# A minibinder against a DUF3244 domain-containing protein

The target was a DUF3244 domain-containing protein from Bacteroidaceae.

Target sequence: MKKIFLLFMGLVLFSDYAFADKNIELKTNESPVSVSQNQIPINATQSSTAIDILFLKGAVYKVIVTGAEGIVYQNEITVKTFDTVIIDISQYKSGNYNIYFYDKEGNEITGDFVL

Starting binder sequence: SANLDKYSAKELQNFIVEVIRKLAYLLKQYNVDARAFRKHLRELGRLLKAFKEKADPATYQYFKDTYDELKKSFRRALKKQRAREAQQ

This is the structural model for those sequences.
């Protein structure tokens, strides 16, 4: 069993947060000459009550969340660089979910999370 | 310890994004906490220095440009705050 007490950044994350936010890994749809996954301009994290979405660049996005029952969230948002958007998930049923971001250029960014 | 050489590029990138979140939060406040912002900006600078040694150049440049944009956003936010204070 490995102890992770040695990581300075890990210790900061432990001490400063009462709950464990989980990163939602985002992916882009790629053509054969596609953009690197390391340059996706959105970061998303999940808590027990919310998806916290940080936008690293300004854009207009259509945001869709789907679960077992279909679409549970859909909105078109205009965001500025470094805006955050919160999706309240406190009333969502347990299960598997997908989140989608569509920009005006037709790019799709996707992720999934579990409740 | 501040020994960042032991972390992978992916781990460093995760830390970079976490610090960017803190900085973005500070920029959204009505009054910018300049001391806290500068502290976290220095932390981000140290992370980027270590990241440069391990990341592909394009990914490094992407986050370096983000760092530069944070500095610009901070200066703009301070200017707006000082203008508000000068009016009332």
């Amino acid at each position: 069993m490995k102890k992770i007490f040695l990581l300075f950044m890990g210790l900061v994350l432990f001490s400063d947060y009462a709950f464990a936010d989980k990163n939602i890994e985002l992916k882009t749809n790629e053509s054969p000459v596609s953009v690197s996954q390391n340059q996706i301009p959105i970061n998303a994290t999940q808590s027990s009550t919310a998806i916290d979405i940080l936008f690293l660049k300004g854009a207009v996005y259509k945001v869709i969340v789907t679960g077992a029952e279909g679409i549970v969230y859909q909105n078109e948002i205009t965001v500025k660089t470094f805006d955050t958007v919160i999706i309240d998930i406190s009333q969502y049923k347990s299960g598997n979910y997908n989140i989608y971001f569509y920009d005006k250029e037709g790019n799709e960014i996707t992720g999934d999370f579990v409740l | 310890s501040a020994n960042l050489d032991k972390y992978s590029a992916k781990e460093l990138q995760n830390f970079i994004v976490e610090v960017i979140r803190k900085l973005a939060y500070l920029l959204k406040q009505y009054n910018v906490d300049a001391r806290a912002f500068r502290k976290h900006l220095r932390e981000l600078g140290r992370l980027l220095k270590a990241f440069k040694e391990k990341a592909d150049p394009a990914t490094y440049q992407y986050f370096k440009d983000t760092y530069d944009e944070l500095k610009k956003s901070f200066r703009r936010a301070l200017k707006k705050q000082r203008a508000r204070e000068a009016q009332q």

All structures and binding effects described here were predicted by computation, and none was measured.

## The contact faces of helices 1 and 3

The first trial made the swaps Arg21Leu/Leu27Ile/Tyr62Gln/Phe63Trp in the starting binder. On helix 1, Arg21 had hydrogen-bonded to the backbone of target Asn43 and Asp52 and to the Asn43 side chain, formed a salt bridge with Asp52, and rested against Leu54. Binder Leu27 had grazed target Phe82, while on helix 3 Tyr62 lay against target Gln39 and Phe63 brushed target Asn38. Predicted affinity fell sharply, and the variant had no dependable pose. Leucine cannot make arginine's polar bonds, a plausible cause, although the swaps were not separated.

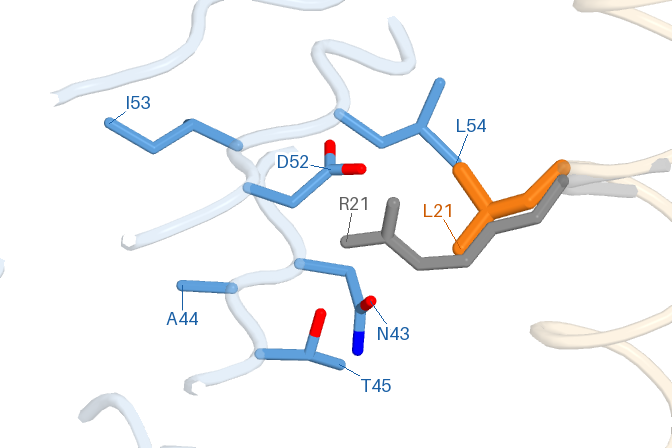
Arg21Leu laid onto the earlier pose near target Asn43 and Asp52, with the old side chain gray, the new one orange and target residues blue. Only one of the repeated predictions is pictured each time, with dashes for its possible hydrogen bonds; some don't hold up in repeat predictions, and the text doesn't count them.

The second trial tested Val17Leu/Glu43Ala/Phe63Tyr/Leu70Arg. Binder Val17 and Leu70 had leaned on target Asn43 and Phe82 respectively, while Glu43, on helix 2, and Phe63 just reached target Met9 and Asn38. The result was a large fall in predicted affinity. The binder could not be placed reliably, perhaps because a charged arginine suited the Phe82 ring less well than leucine.

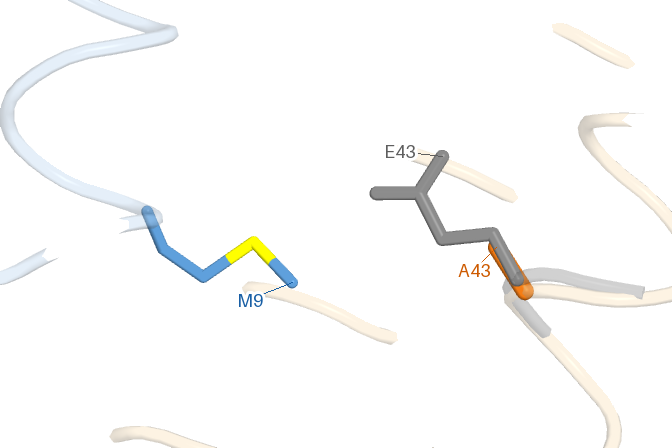
Glu43Ala laid onto the earlier pose beside target Met9.

Next came Lys6Leu/Tyr7Asp/Arg21Gln/Tyr62Phe. In the binder's opening loop, Lys6 had no lasting partner and Tyr7 skimmed target Leu7. Arg21 had bridged target Asn43 and Asp52, and Tyr62 had met target Gln39. Predicted affinity dropped steeply, with no convincing pose. Glutamine is shorter than arginine and uncharged, so the missing salt bridge may have contributed.

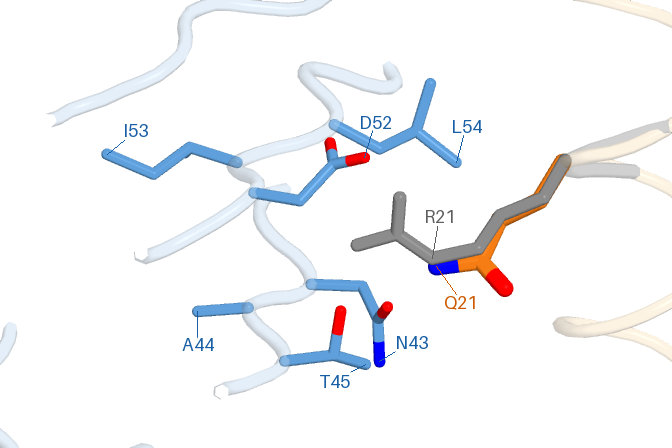
Arg21Gln laid onto the earlier pose near target Asn43, Asp52 and Leu54.

Tyr7Phe/Phe15Tyr/Arg21His/Tyr62Thr revisited three of those positions and added Phe15, a helix 1 residue without a steady contact. Predicted affinity ended far below that of the start. No trustworthy arrangement emerged, but a short, mostly neutral histidine seemed unlikely to span target Asn43 and Asp52 as arginine had.

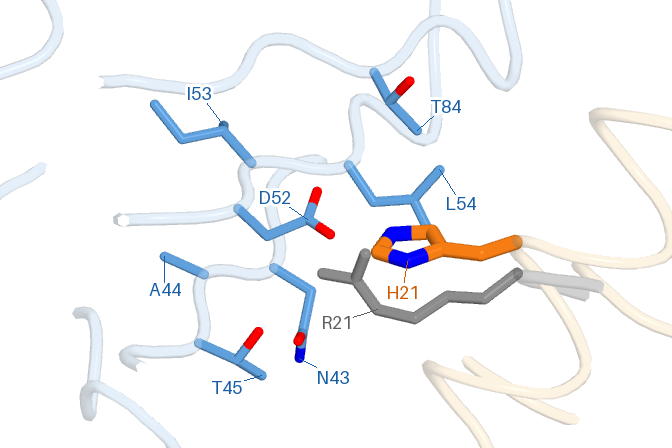
Arg21His with target Asn43, Asp52, Leu54 and Thr84.

The fifth trial applied Phe63Tyr alone, adding a hydroxyl to the helix 3 ring that brushed target Asn38. Predicted affinity rose, and this variant replaced the start as the working design. Tyr63 still made only glancing contact, but elsewhere binder Lys10 gained a salt bridge to target Glu25. The local contacts did not explain the gain, which may have come from a subtle change in how the binder sat.

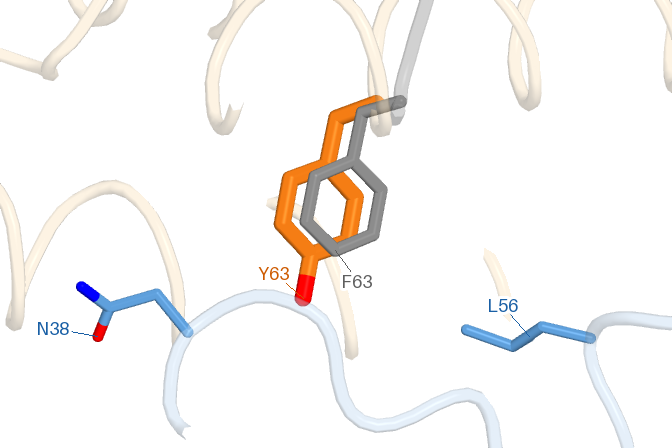
Phe63Tyr with target Asn38 and Leu56.

## The loops and the flank of helix 1

In Lys6Glu/Gln13Glu/Val19Ala/Asp56Phe, binder Gln13 and the loop residue Asp56 had both lightly touched target Asn38, whereas Lys6 and Val19 had no regular partners. Predicted affinity fell far below that of the working design. Phe56 settled against target Val35, and Glu13 made no lasting contact. The new nonpolar contact evidently did not offset the costs, whose source remained unclear.

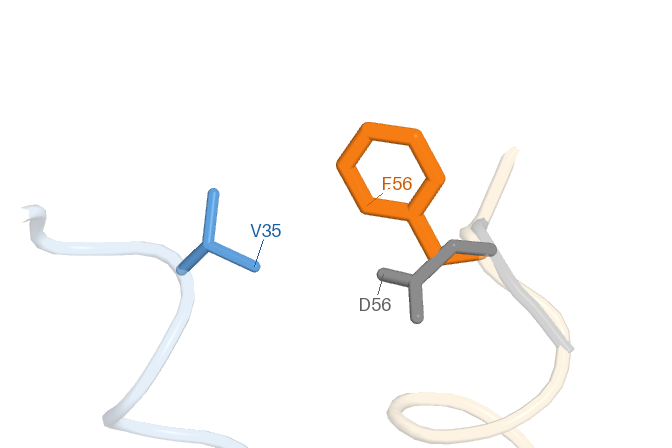
Asp56Phe beside target Val35, with the old binder laid onto the new pose.

The seventh trial combined Lys6Val/Glu18Leu/Glu43Arg/Tyr62Leu. Of these binder residues, only Tyr62 had engaged the target steadily in the working design, at Gln39 and Lys57. Predicted affinity fell. In a shifted pose, Leu62 met target Leu56 and Lys57, Val6 met target Leu6, and Leu18 lay against target Tyr17 and Phe19. Binder Arg43 hydrogen-bonded to that tyrosine, Val19 and Lys22 gathered around it, and Lys39 paired with target Asp16. These additions near the target's N-terminus apparently did not make up for the altered fit.

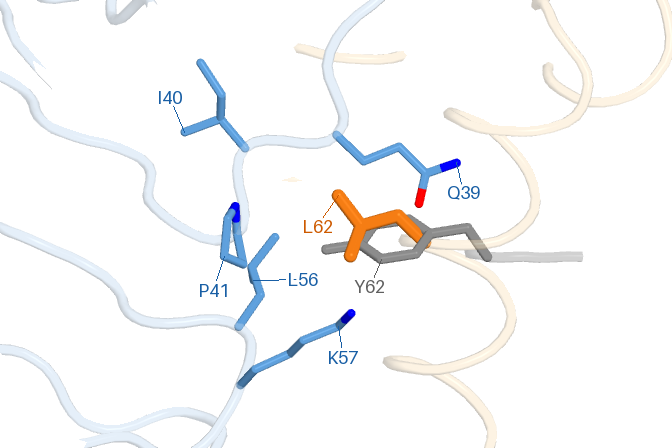
Tyr62Leu with target Gln39, Leu56 and Lys57.

Tyr7Phe/Phe15Leu/Glu18Asp/Arg21Gly changed three binder residues lacking stable contacts, together with the arginine bonded to target Asn43 and Asp52. A steep fall in predicted affinity followed. The binder moved, bringing its Lys28 against target Thr84, while Gly21 only grazed target Leu54. Glycine removes the whole side chain and tends to loosen helices, and either effect could have mattered.

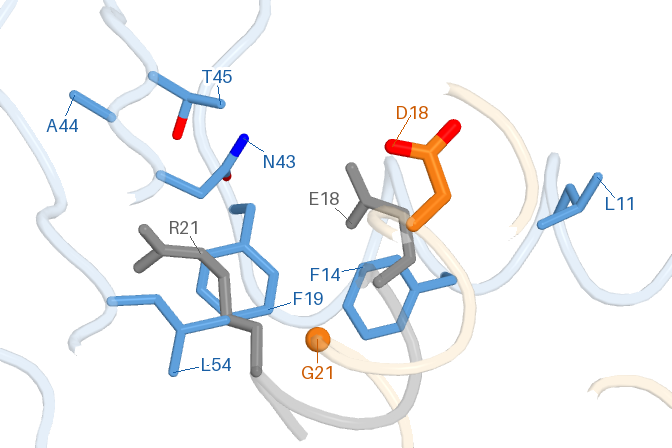
Arg21Gly and Glu18Asp with target Phe14, Phe19, Asn43 and Leu54.

## Helix 3 and the edges of the site

The ninth trial was Tyr7Arg/Arg21Lys/Thr59His/Thr66Met. Besides the unengaged Tyr7 and the bridging Arg21, it replaced helix 3 residues Thr59 and Thr66, which had rested on target Asn38 and Phe82 respectively. Predicted affinity fell heavily, and the pose became uncertain. Lysine kept the charge without arginine's broad hydrogen-bonding group, although the bulkier helix 3 residues could also have interfered.

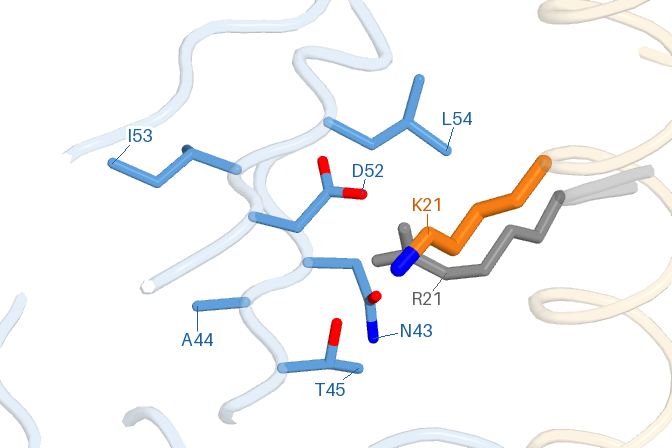
Arg21Lys with target Asn43, Thr45 and Asp52.

Phe15Leu/Tyr62Phe/Tyr63Glu/Glu69Asp followed. Binder Phe15 had been free of steady contacts, Tyr62 had lain on target Gln39 and Lys57, Tyr63 had skimmed target Asn38, and Glu69 had touched target Phe82. Predicted affinity was essentially unchanged, and the working design was retained. In an altered pose, Phe62 added target Ile40 and Pro41 to its neighbors, and Glu63 had no firm partner. Asp69 stayed on target Phe82, joined by binder Ala24 and Ser73. The swaps may have been individually neutral or may have offset one another.

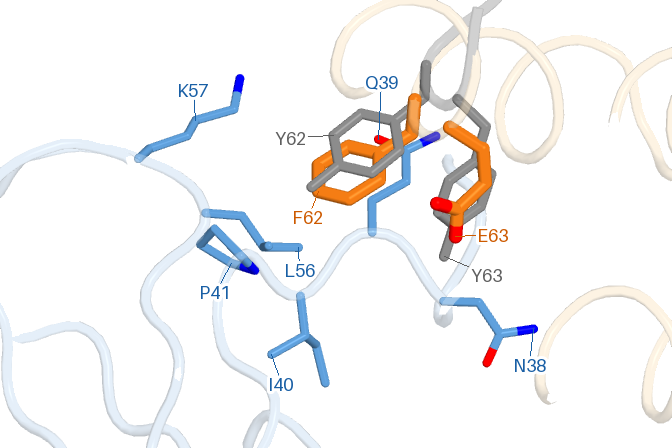
Tyr62Phe and Tyr63Glu with target Asn38, Gln39, Ile40, Pro41 and Lys57.

Among the residues replaced in Ser1Leu/Glu11Met/Glu18Trp/Lys28Met, only Lys28 on helix 1 had a persistent contact, a salt bridge to target Asp83. Predicted affinity went down. Met28 lay against target Thr84, and Trp18 against target Tyr17. Giving up a charge pair for nonpolar contacts may have been a poor exchange.

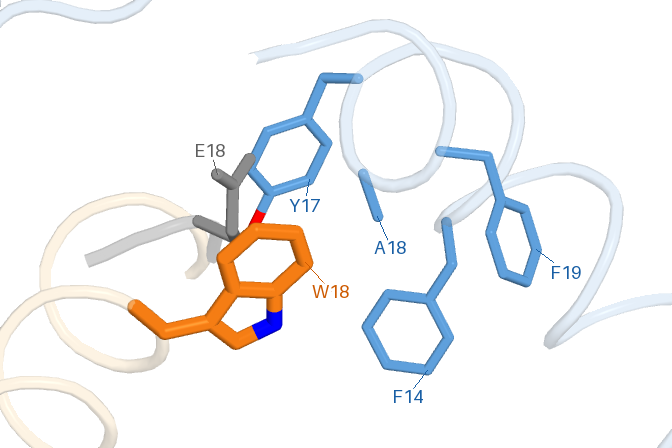
Glu18Trp with target Phe14, Tyr17, Ala18 and Phe19.

The twelfth trial, Thr59Tyr, enlarged the small helix 3 residue seated on target Asn38. This single swap lowered predicted affinity greatly. Tyr59 kept that contact and hydrogen-bonded to target Ser36, but the binder shifted and its Lys10 lost the salt bridge to target Glu25. The ring probably needed more room than the original pose allowed.

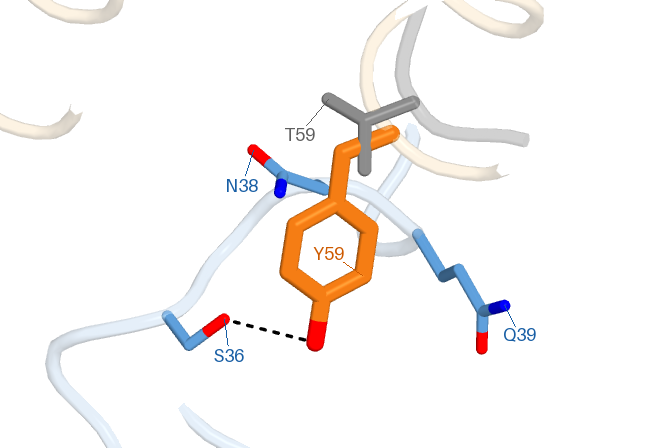
Thr59Tyr with target Ser36, Asn38 and Gln39.

Farther along helix 3, Leu70Trp replaced the leucine lying against target Phe82. Predicted affinity plunged, and no reliable pose remained. Although two aromatic rings can stack well, tryptophan was probably too large here. Together with the earlier variant carrying Leu70Arg, this suggested a preference for a nonpolar side chain of moderate size.

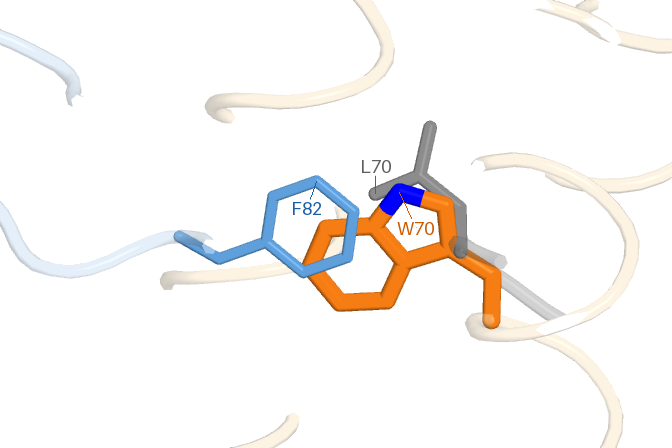
Leu70Trp beside target Phe82.

Phe15Met/Val19Leu/Lys22Leu/Tyr62Val came next. Binder Lys22 had touched target Phe19, and Tyr62 had covered target Gln39 and Lys57, while the other two had no consistent partners. The fall in predicted affinity was large. Val62 kept only Gln39, Leu22 lost its contact, and Leu19 brushed target Phe8. The displaced binder brought Ala24 onto target Phe82 but lost both the Lys10 salt bridge and the contact of Thr59 with target Asn38. Valine, small and poorly suited to helices, may have failed to fill the space left by the ring.

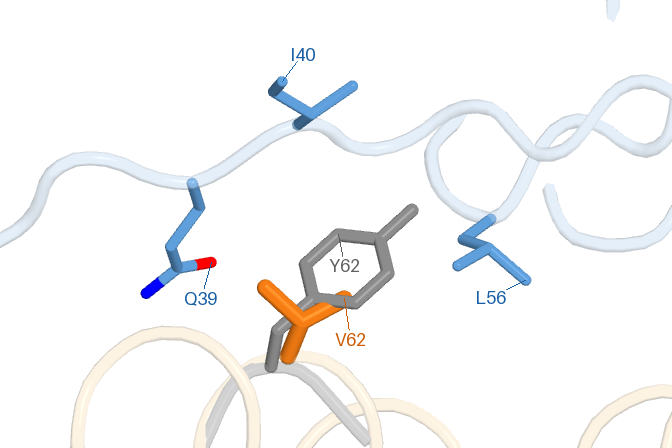
Tyr62Val near target Gln39, Ile40 and Leu56, with the old binder laid onto the new pose.

The fifteenth trial introduced Phe15Met/Val17Leu/Tyr62Phe/Lys64Arg. Binder Val17 had leaned on target Asn43, and Tyr62 on target Gln39 and Lys57, while Phe15 and Lys64 had no consistent partners. Predicted affinity rose, and all four swaps entered the working design. Leu17 stayed on Asn43, Phe62 nestled against target Gln39, Pro41 and Leu56, and binder Ser73 reached target Phe82. Met15 and Arg64 remained unengaged. A ring without a hydroxyl may have suited the nonpolar proline and leucine better, but no swap was isolated, and an earlier combination containing Tyr62Phe had brought no gain.

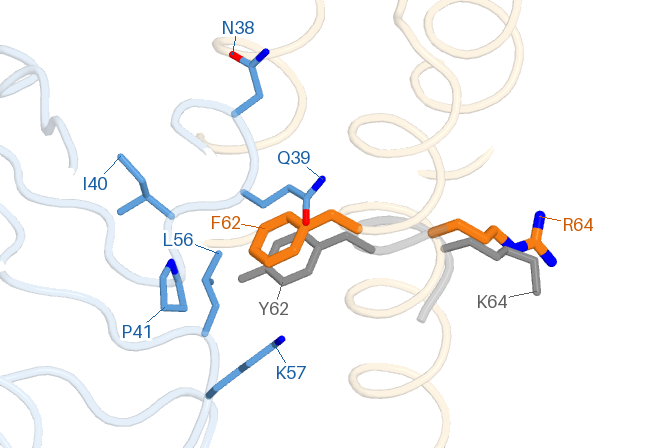
Tyr62Phe and Lys64Arg with target Gln39, Pro41, Leu56 and Lys57.

## The target strands at Asn43 and Asp52

Arg21Gln was then tried alone in the new working design, where binder Arg21 still bonded to target Asn43 and Asp52 and lay along Leu54. Predicted affinity fell sharply. Gln21 retained a hydrogen bond to Asn43 but lost the backbone bonds, the salt bridge and the Leu54 contact. A neutral amide apparently lacked the reach and charge to engage both strands.

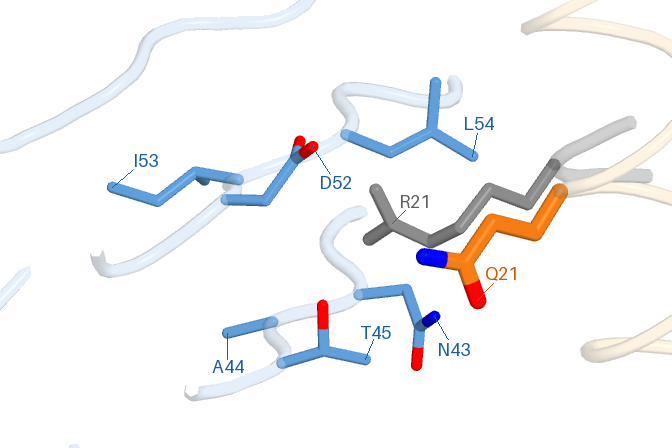
Arg21Gln with target Asn43, Asp52 and Leu54.

Arg21Lys, also alone, replaced the same bridging arginine while preserving its positive charge. Again there was a large drop in predicted affinity. Lys21 hydrogen-bonded to target Thr45 and kept none of the original contacts. Charge was therefore insufficient, and the site probably depended on arginine's flat guanidinium group, which can donate hydrogen bonds to well-separated acceptors at once.

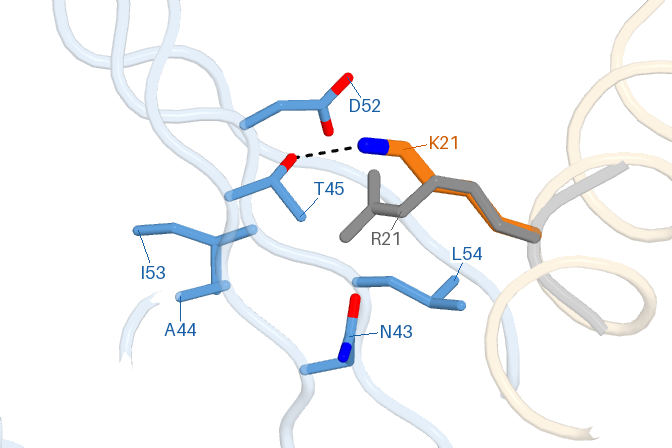
Arg21Lys with target Asn43, Thr45, Asp52 and Leu54.

## The loop before helix 3

Asp56Thr changed the binder loop residue that had just reached target Asn38. Predicted affinity held about level, so the swap was not carried forward. Thr56 formed a backbone hydrogen bond with target Gln37, and binder Phe62 picked up target Ile40. A bond at the rim may have done little more than replace one to water.

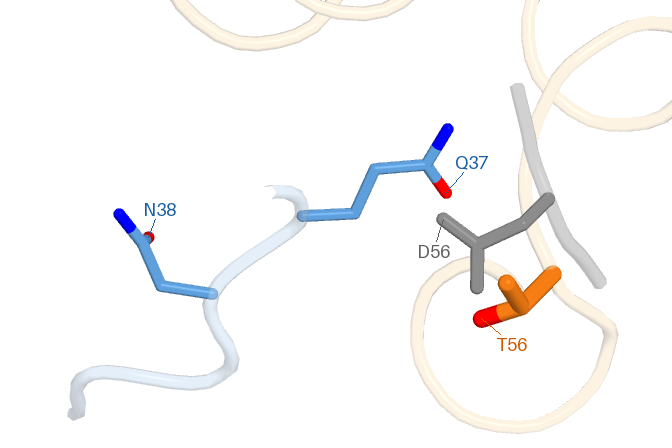
Asp56Thr with target Gln37 and Asn38.

## The interface as a whole

The best design came from the fifteenth trial and carried Phe15Met/Val17Leu/Tyr62Phe/Phe63Tyr/Lys64Arg. Its predicted affinity was far above that of the start, and its interface was modelled with confidence.

Final binder sequence: SANLDKYSAKELQNMILEVIRKLAYLLKQYNVDARAFRKHLRELGRLLKAFKEKADPATYQFYRDTYDELKKSFRRALKKQRAREAQQ

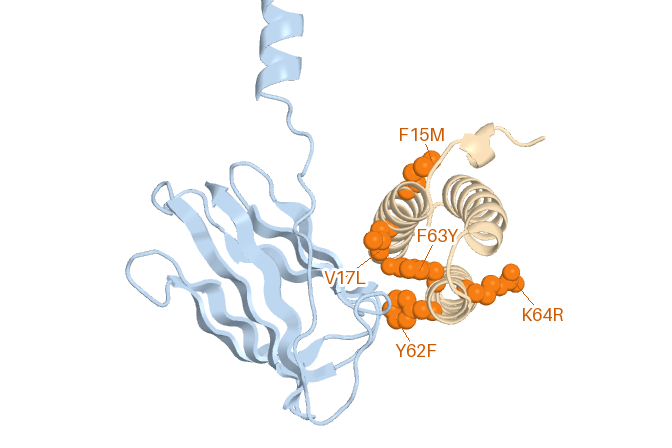
The final complex, with the target pale blue, the binder pale orange and side chains that differ from the start as orange spheres.

The predictions most clearly favored arginine at binder position 21, tying together the target strands at Asn43 and Asp52. Neither glutamine nor lysine could stand in for it. Elsewhere on helix 1, the favored design paired Lys10 with target Glu25, set Leu17 against target Asn43, and hydrogen-bonded Lys28 to target Thr84.

On helix 3, the predictions favored a small residue such as threonine at 59, beside target Asn38, and tyrosine over phenylalanine at 63. Position 62 appeared to want an aromatic ring against target Gln39, Pro41 and Leu56, although that evidence came entirely from combined swaps. Binder Thr66, Glu69, Leu70 and Ser73 together cradled target Phe82.

The changes to avoid were replacing Arg21, putting bulky rings at 59 or 70, and probably shrinking residue 62. Extra contacts around target Tyr17 or Val35 came with no net predicted benefit. Overall, the predictions favored conservative swaps that preserved the pose and the bonds of Arg21.